# Substitutions in a minibinder against translationally-controlled tumor protein

Our target is the translationally-controlled tumor protein homolog of Schizosaccharomyces pombe.

Target sequence: MLLYKDVISGDELVSDAYDLKEVDDIVYEADCQMVTVKQGGDVDIGANPSAEDAEENAEEGTETVNNLVYSFRLSPTSFDKKSYMSYIKGYMKAIKARLQESNPERVPVFEKNAIGFVKKILANFKDYDFYIGESMDPDAMVVLMNYREDGITPYMIFFKDGLVSEKF

Starting binder: GKLSKKEKKEGKKLKEEERRRFRETMIRLMKEAIERFKELRDEAARRRHHASGDEDYDYYEYLYQKFEAMLYYLKKELAELEALQ

This is the structural model for those sequences.
Amino acid sequence: MLLYKDVISGDELVSDAYDLKEVDDIVYEADCQMVTVKQGGDVDIGANPSAEDAEENAEEGTETVNNLVYSFRLSPTSFDKKSYMSYIKGYMKAIKARLQESNPERVPVFEKNAIGFVKKILANFKDYDFYIGESMDPDAMVVLMNYREDGITPYMIFFKDGLVSEKF
Amino acid sequence: GKLSKKEKKEGKKLKEEERRRFRETMIRLMKEAIERFKELRDEAARRRHHASGDEDYDYYEYLYQKFEAMLYYLKKELAELEALQ
């Protein structure tokens, strides 16, 4: 089993419990699903001794959330095109610098493919939501979310060169 | 305009009930993220105030400005999402 961590922040972002699809030799895509989870906080233990009649479905403390967002404690963030361009230029520079040390042959491929992918993001900017890892490191990977063509299936997008895998 | 990018991003083909619940969840998560970004911004301001050299001062000024920008955009998106309720 592989756990993928952000190379900049060390945040856990995704695992191979998700079916990761490599696209354009630049990103992994992971299909997600909306799940109902109990919101963190107090558990109402013993306040209602007759639990079998708690069918009111008040469901306090339950929410509908993307399963990957919940499992990896991602936080939403927001950009306009200009602020995203500013962010992604700095991010690509940081990843390029790391690749130059670890795998210099990857650098030209990363640059070309990342530029192409960023152009696609900017051309379709309104379709994306943005998330960050648990540490909220502003220079680390911003994970993107979109919907598949069915309009129902959410999927997350990770720059593959910004991930390091750890075996369990 | 009438139709925000938030409405378009709420899962265009989700059922109405699922869209409403997802919107409510996103509002809560955005509020939590805002509070956490405020804490990080305020910490950067404290470290900038106590910086002992120009390099540290510039770094914490950078972080401060970065978190301020993130707060601006997130608060704007939250307000648009709340307007859909």
């Amino acid at each position: 089993m592989l756990l993928y961590k952000d190379v900049i922040s060390g945040d856990e972002l995704v695992s191979d419990a998700y079916d990761l699809k490599e696209v354009d030799d630049i990103v992994y895509e992971a299909d997600c699903q909306m799940v109902t989870v109990k919101q963190g906080g107090d558990v109402d233990i013993g306040a209602n001794p007759s639990a079998e009649d708690a069918e009111e479905n008040a469901e306090e403390g339950t929410e509908t959330v993307n399963n990957l967002v919940y499992s990896f404690r991602l936080s939403p963030t927001s950009f306009d095109k200009k602020s995203y361009m500013s962010y992604i230029k700095g991010y690509m520079k940081a990843i390029k610098a790391r690749l130059q040390e670890s795998n210099p042959e990857r650098v030209p491929v990363f640059e070309k493919n990342a530029i192409g992918f960023v152009k696609k993001i900017l051309a379709n900017f309104k379709d994306y939501d943005f998330y960050i890892g648990e540490s909220m490191d502003p220079d680390a990977m911003v994970v993107l979310m979109n919907y598949r063509e069915d309009g129902i299936t959410p999927y997350m997008i990770f720059f593959k060169d910004g991930l390091v895998s750890e075996k369990f | 305009g009438k139709l925000s990018k938030k409405e378009k991003k709420e899962g265009k083909k989700l059922k109405e009930e699922e869209r409403r619940r997802f919107r409510e969840t996103m509002i809560r998560l955005m509020k939590e993220a805002i509070e956490r970004f405020k804490e990080l911004r305020d910490e950067a301001a404290r470290r900038r105030h106590h910086a002992s050299g120009d390099e540290d001062y510039d770094y914490y000024e950078y972080l401060y400005q970065k978190f301020e920008a993130m707060l601006y955009y997130l608060k704007k998106e939250l307000a648009e999402l709340e307007a859909l309720q």

Every structure here is computed rather than measured, as is every verdict on whether binding rises, falls or holds.

## Ala69→Glu

Our first mutant, Ala69→Glu, is predicted to be a better binder than the starting sequence. On the binder's second helix, Ala69 has no lasting partner, and glutamate only grazes the target's Ser83, so the contacts hardly explain the gain. This mutant becomes the parent sequence, the best so far and the basis for the next comparison.

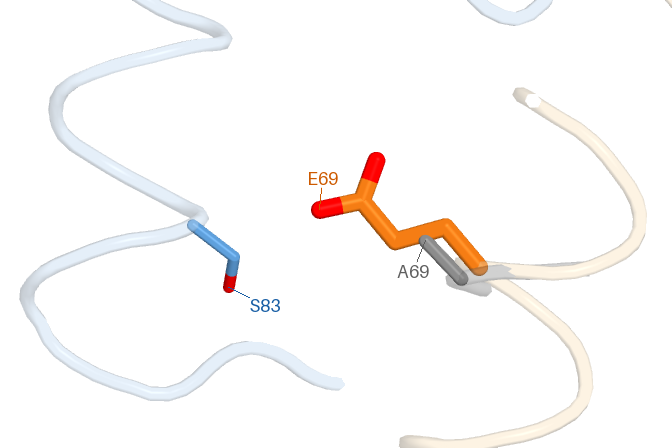
Ala69→Glu beside target Ser83, with the old side chain gray, the new one orange and the target blue. Each close-up shows one of several predicted models, with close polar atoms joined by dashes; the description keeps to bonds found in a majority of the models.

## Arg36→Lys

For binding to the target, Arg36→Lys is predicted to be inconsequential. Arginine, on the first helix, hydrogen-bonds to the target's Ser75 and Glu134 backbone and rests on Met136. Lysine keeps only the Met136 contact, which suggests those bonds are dispensable. We stay with the parent sequence.

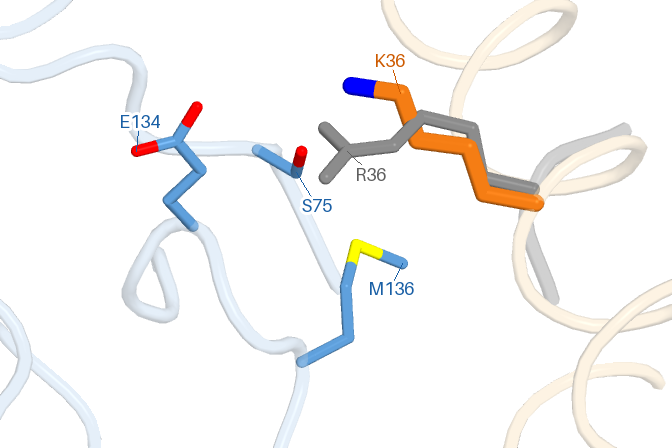
Arg36→Lys with target Ser75, Glu134 and Met136.

## Leu74→Asp

In silico, the Leu74→Asp mutant's affinity matches that of the parent sequence. This second-helix leucine lies against target Thr77. Aspartate keeps that contact and adds hydrogen bonds to Thr77 and the Ser78 backbone as the binder shifts. The cost of stripping water from a carboxylate may cancel their benefit. We set this mutant aside.

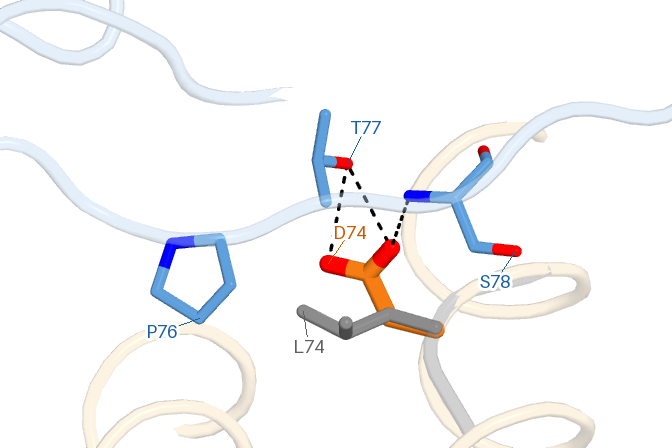
Leu74→Asp with target Pro76, Thr77 and Ser78.

## Thr25→Ile

Thr25→Ile appears to have no effect on modelled binding. From the first helix, threonine touches target Glu63, Thr64 and Val65 and hydrogen-bonds to the Thr64 backbone. Isoleucine, lacking a hydroxyl, merely touches Thr64. The binder shifts and its Arg21 bonds to Thr64, perhaps compensating. Threonine stays.

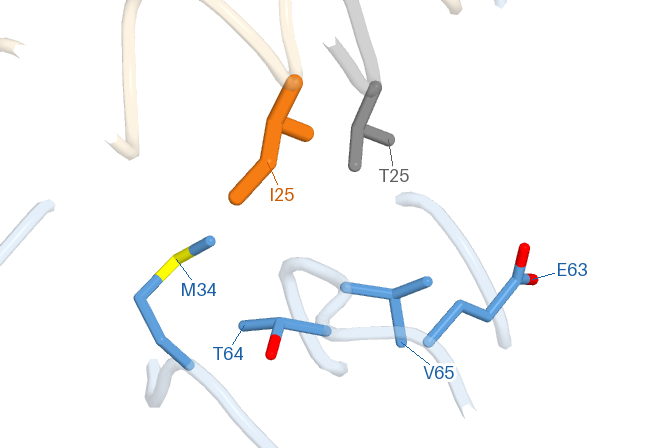
Thr25→Ile with target Met34, Glu63, Thr64 and Val65.

## Phe37→Leu

Introducing Phe37→Leu slightly raises the binder's predicted affinity. The first-helix phenylalanine meets target Ile132 and Met136, while leucine reaches only Met136. A smaller hydrophobic group may fit more comfortably, although the contacts do not establish that. We carry Leu37 forward.

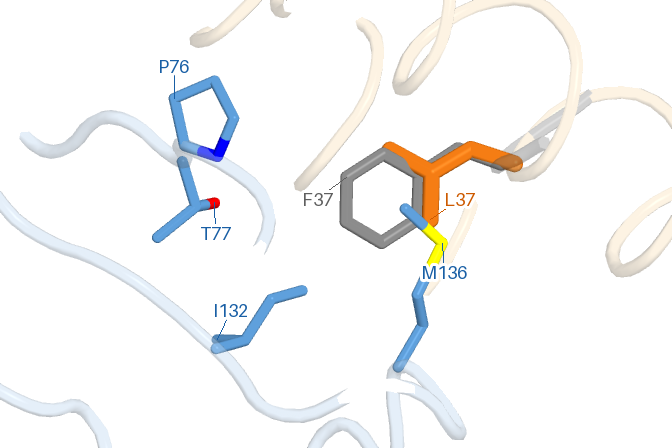
Phe37→Leu with target Pro76, Thr77, Ile132 and Met136.

## Leu14→Asn/Arg19→Lys/Glu24→Lys/Glu77→Tyr

With Leu14→Asn/Arg19→Lys/Glu24→Lys/Glu77→Tyr, the binder is expected to hold the target much as before, though it sits differently. On the first helix, Leu14 has no regular partner, whereas asparagine hydrogen-bonds to the target's Asp150 backbone and touches Gly151 and Ile152. The two lysines add little contact. On the second helix, Tyr77 keeps glutamate's contact with target Ser78 and bonds to Asp129. So extra bonds need not bring a gain, and the parent sequence stands.

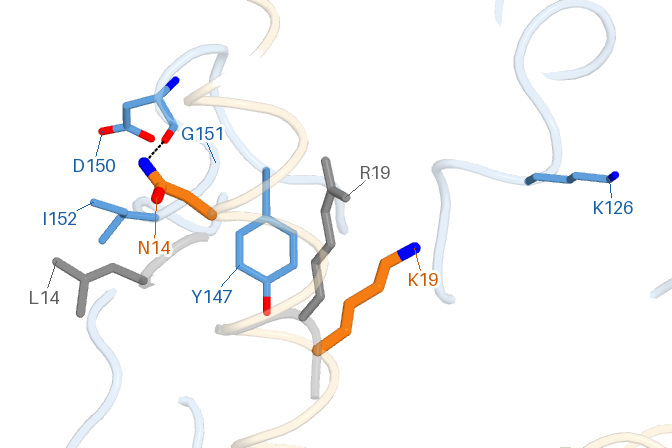
Leu14→Asn/Arg19→Lys, with the old binder overlaid on the new pose, near target Lys126, Tyr147, Asp150, Gly151 and Ile152.

## Leu14→Asn

Leu14→Asn alone is likely on par with the parent sequence, according to the prediction. Replacing the unengaged leucine, asparagine now only brushes target Glu55. Its bond to the target's Asp150 loop therefore seems to depend on other substitutions. We do not keep this mutant.

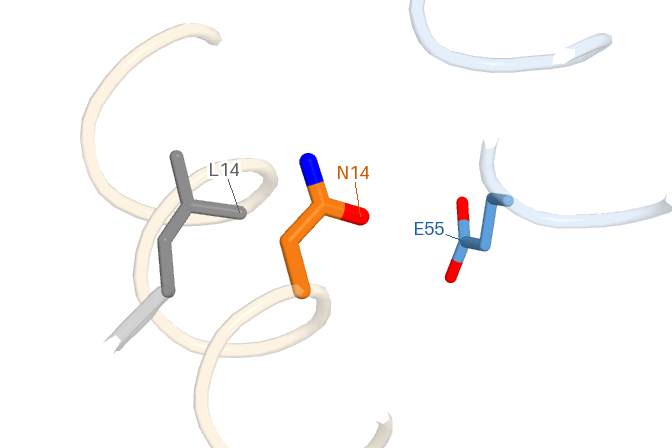
Leu14→Asn with target Glu55.

## Glu24→Lys

For computed binding, Glu24→Lys makes no real difference. Glutamate has no lasting partner here, and reversing the charge creates a salt bridge to target Glu59. Such pairs often contribute little when water can reach them, which may apply here. Glu24 remains.

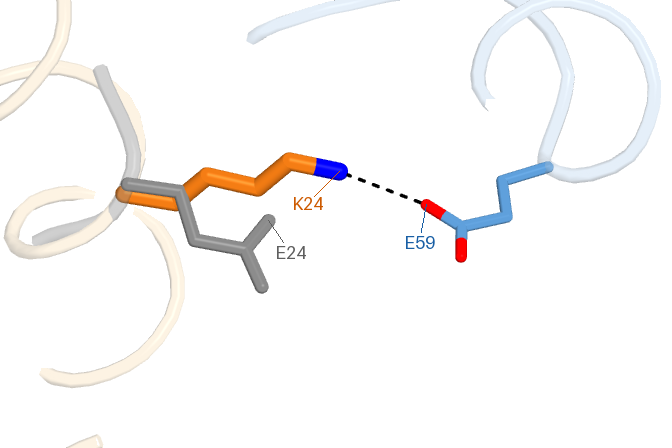
Glu24→Lys with target Glu59.

## Leu14→Asn/Arg19→Lys/Leu74→Asp/Glu77→Tyr

In silico, Leu14→Asn/Arg19→Lys/Leu74→Asp/Glu77→Tyr leaves affinity level with the parent sequence. Binder positions 14 and 19 stay unengaged. Asp74 again adds bonds to target Thr77 and Ser78, and Tyr77 leans on Ser78 as glutamate does. Meanwhile, binder Phe22 loses target Met34, possibly offsetting the additions. Nothing is carried forward.

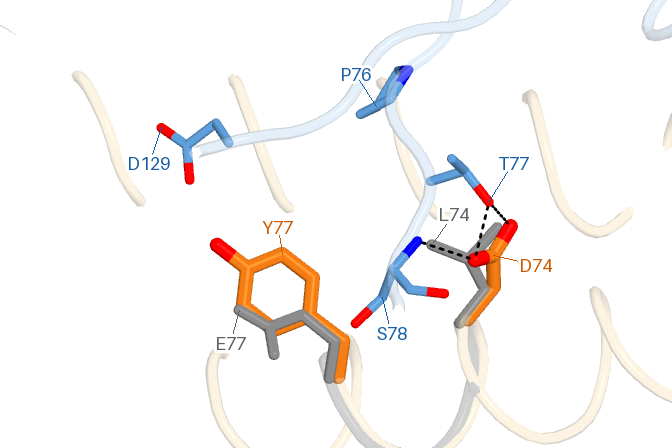
Leu74→Asp/Glu77→Tyr with target Pro76, Thr77, Ser78 and Asp129.

## Phe22→Gly

Phe22→Gly appears to leave predicted binding unchanged. Removing this first-helix ring removes its contact with target Met34, and glycine usually destabilizes helices. New contacts from binder Glu10 and Leu14 around target Ala51 may make up the difference. We retain phenylalanine.

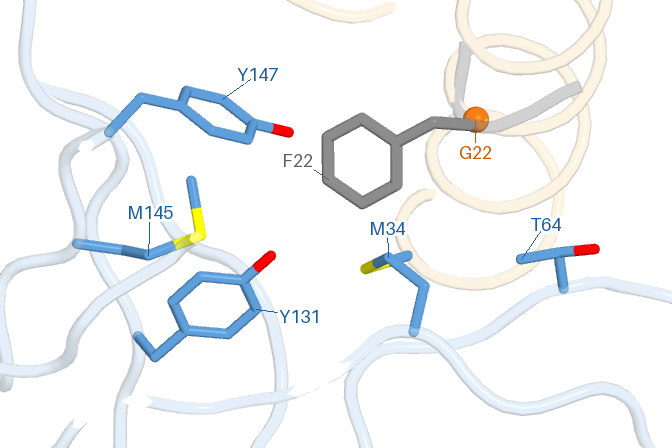
Phe22→Gly with target Met34, Thr64, Tyr131, Met145 and Tyr147.

## Leu14→Asn/Glu18→Ser/Leu74→Asp/Glu77→Tyr

Introducing Leu14→Asn/Glu18→Ser/Leu74→Asp/Glu77→Tyr slightly raises predicted affinity, and the binder repositions. Where first-helix Glu18 only skims target Thr64, the smaller serine sits against Tyr147 and hydrogen-bonds to the Gly151 backbone. Binder Asn14 bonds to the backbone of target Asp150, and binder Lys15 engages target Asp127 and Asn146. On the second helix, Asp74 bonds to target Thr77 and Ser78, while Tyr77 rests on Ser78.

The earlier mutant with Arg19→Lys in place of Glu18→Ser shows no gain. That hints at a role for serine but does not isolate it. All four substitutions enter the parent sequence.

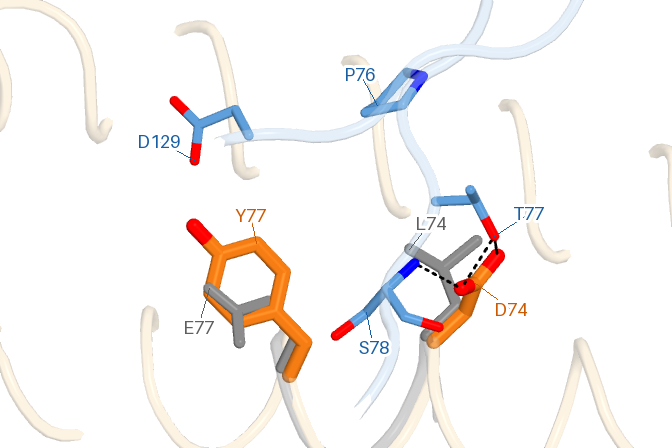
Leu74→Asp/Glu77→Tyr beside target Pro76, Thr77, Ser78 and Asp129.

## Phe22→Trp/Leu29→Val/Leu40→Ile/Lys66→Trp

With Phe22→Trp/Leu29→Val/Leu40→Ile/Lys66→Trp, the binder is expected to bind far less avidly. Trp22 keeps target Met34 and Val65 but trades Thr64 for a hydrogen bond to Tyr131. Val29 and Ile40 still touch target Pro76 and Met136, respectively. Second-helix Trp66 keeps target Pro138 and adds Tyr87, yet binder Tyr62, Leu63 and Met70 lose their packing against target Pro138 or Asp139.

Bulky rings may pry the surfaces apart, and beta-branched residues may strain the helix, but we cannot blame any single substitution. We discard all four.

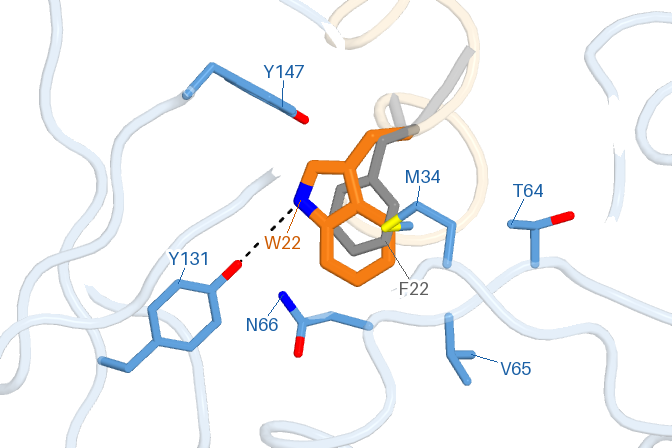
Phe22→Trp with target Met34, Thr64, Val65, Asn66, Tyr131 and Tyr147.

## Leu29→Glu

Leu29→Glu gives a binder predicted to be on par with the parent sequence. Both side chains lie against target Pro76, so glutamate's methylene groups may supply enough nonpolar surface for the proline ring. Leucine stays.

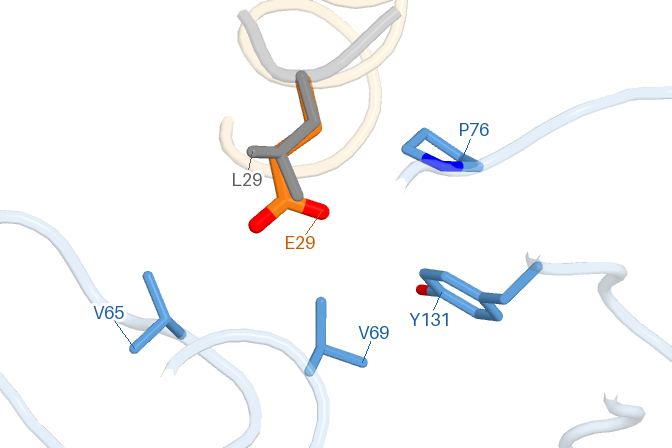
Leu29→Glu with target Val65, Val69, Pro76 and Tyr131.

## Gly11→Tyr/Asn14→Thr/Lys15→Ser/Leu63→Met

For predicted binding, Gly11→Tyr/Asn14→Thr/Lys15→Ser/Leu63→Met is slightly harmful. In the parent sequence, Gly11 skirts the target's Asp150 loop, Asn14 bonds to it, and Lys15 forms a salt bridge with target Asp127. None of their replacements holds a contact, and binder Ser18 lets go too. Met63, like leucine, touches target Pro138. New contacts from binder Lys9, Glu10 and Lys13 may soften the loss. The parent sequence stands.

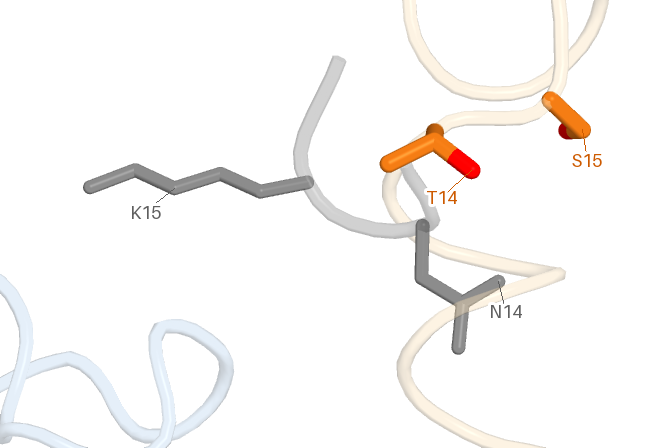
Asn14→Thr/Lys15→Ser, with the old binder overlaid on the new pose and no target residue close enough to draw.

## Asp74→Trp

In silico, the Asp74→Trp mutant's affinity is about that of the parent sequence. Tryptophan still hydrogen-bonds to target Thr77, loses the Ser78 backbone bond, and spreads over Ser78, Ile132 and Met136. Broader packing may balance the lost polar interaction. We keep aspartate.

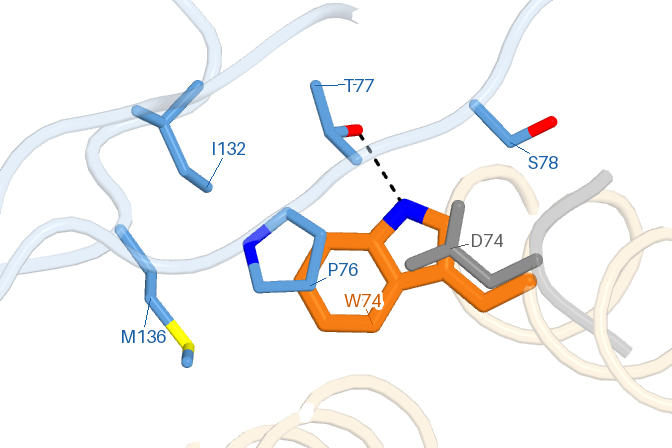
Asp74→Trp with target Pro76, Thr77, Ser78, Ile132 and Met136.

## Arg21→Pro

Arg21→Pro appears to impair modelled binding. Arginine has no persistent partner in the parent sequence, and proline scarcely reaches target Thr64. But proline lacks the amide hydrogen a helix needs, so it may distort the first helix. Consistent with that, binder Lys15 loses its bond to target Asn146. We reject this substitution.

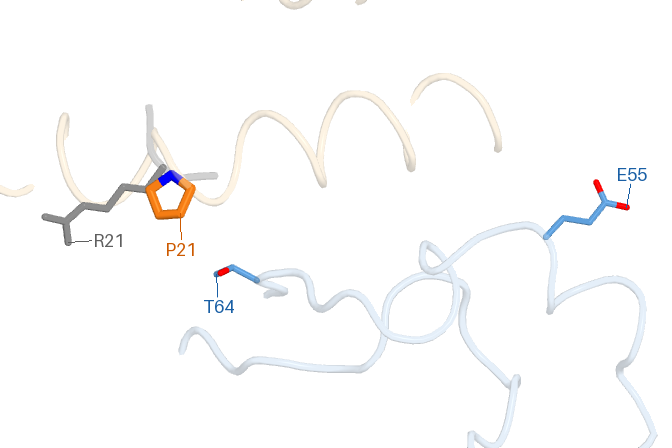
Arg21→Pro with target Glu55 and Thr64.

## Lys15→Arg/Ser18→Asn/Phe22→Met/Phe67→Ala

Introducing Lys15→Arg/Ser18→Asn/Phe22→Met/Phe67→Ala preserves predicted affinity. Arg15 loses lysine's backbone bonds but retains target Asp127, Asn146 and Tyr147. Asn18 reproduces serine's contacts, and Met22 still covers target Met34 and Thr64, so similar chemistry seems to suffice. Second-helix Ala67 gives up target Pro138, which neighboring binder residues still touch. The parent sequence is unchanged.

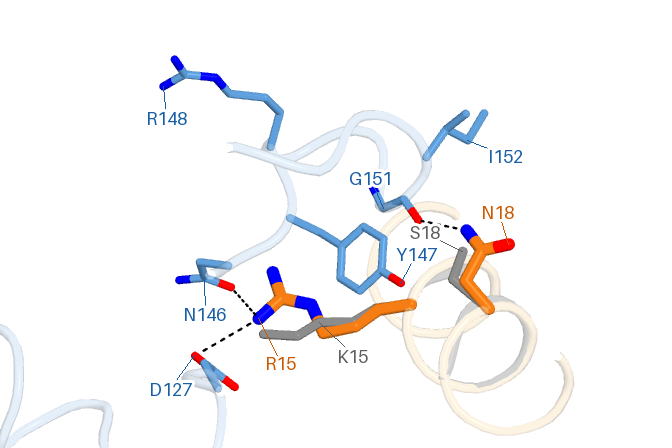
Lys15→Arg/Ser18→Asn with target Asp127, Asn146, Tyr147, Arg148, Gly151 and Ile152.

## Arg21→Lys

With Arg21→Lys, the prediction is that the binder may well bind slightly less avidly. Unlike the unengaged arginine, lysine touches target Ala58. Binder Asn14 and Ser18 now bond to target Glu52 and Glu55, and Asn14 releases Asp150 and Gly151, perhaps an unfavorable exchange. Arginine stays.

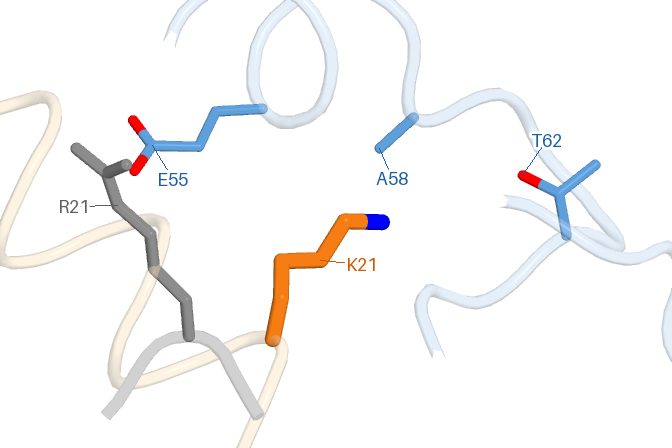
Arg21→Lys with target Glu55, Ala58 and Thr62.

## What the predictions favor

The best design in the series carries Leu14→Asn/Glu18→Ser/Phe37→Leu/Ala69→Glu/Leu74→Asp/Glu77→Tyr. It is predicted to bind far better than the start, with a confidently modelled interface.

Final binder: GKLSKKEKKEGKKNKEESRRRFRETMIRLMKEAIERLKELRDEAARRRHHASGDEDYDYYEYLYQKFEEMLYYDKKYLAELEALQ

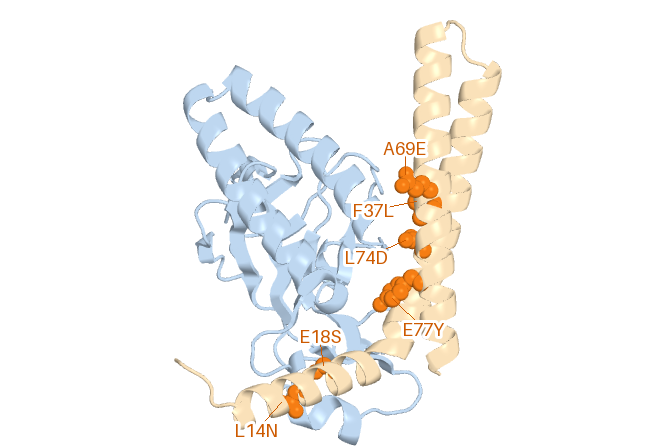
The final complex, with the target pale blue, the binder pale orange and side chains that differ from the start as orange spheres.

So what does this target want? The predictions favor a largely nonpolar center: binder Phe22 on target Met34, binder Met26, Leu29 and Met30 on target Pro76, and binder Leu37 and Leu40 on target Met136. Binder positions 63, 66, 67 and 70 gather around target Pro138. Several of these positions tolerate change, and leucine has a slight edge over phenylalanine at 37.

Around that center, they favor a positive side chain at binder position 15 for target Asp127, and compact hydrogen-bond donors at 14 and 18 for the target backbone at Asp150 and Gly151. Binder position 74 accepts leucine, aspartate or tryptophan against target Thr77. Glutamate is preferred to alanine at binder position 69, for reasons the contacts leave open.

Finally, the predictions argue against proline, and more mildly lysine, at binder position 21, and against stripping the contacts of positions 11, 14 and 15 together. Most strongly, they disfavor combining tryptophans at 22 and 66 with beta-branched residues at 29 and 40.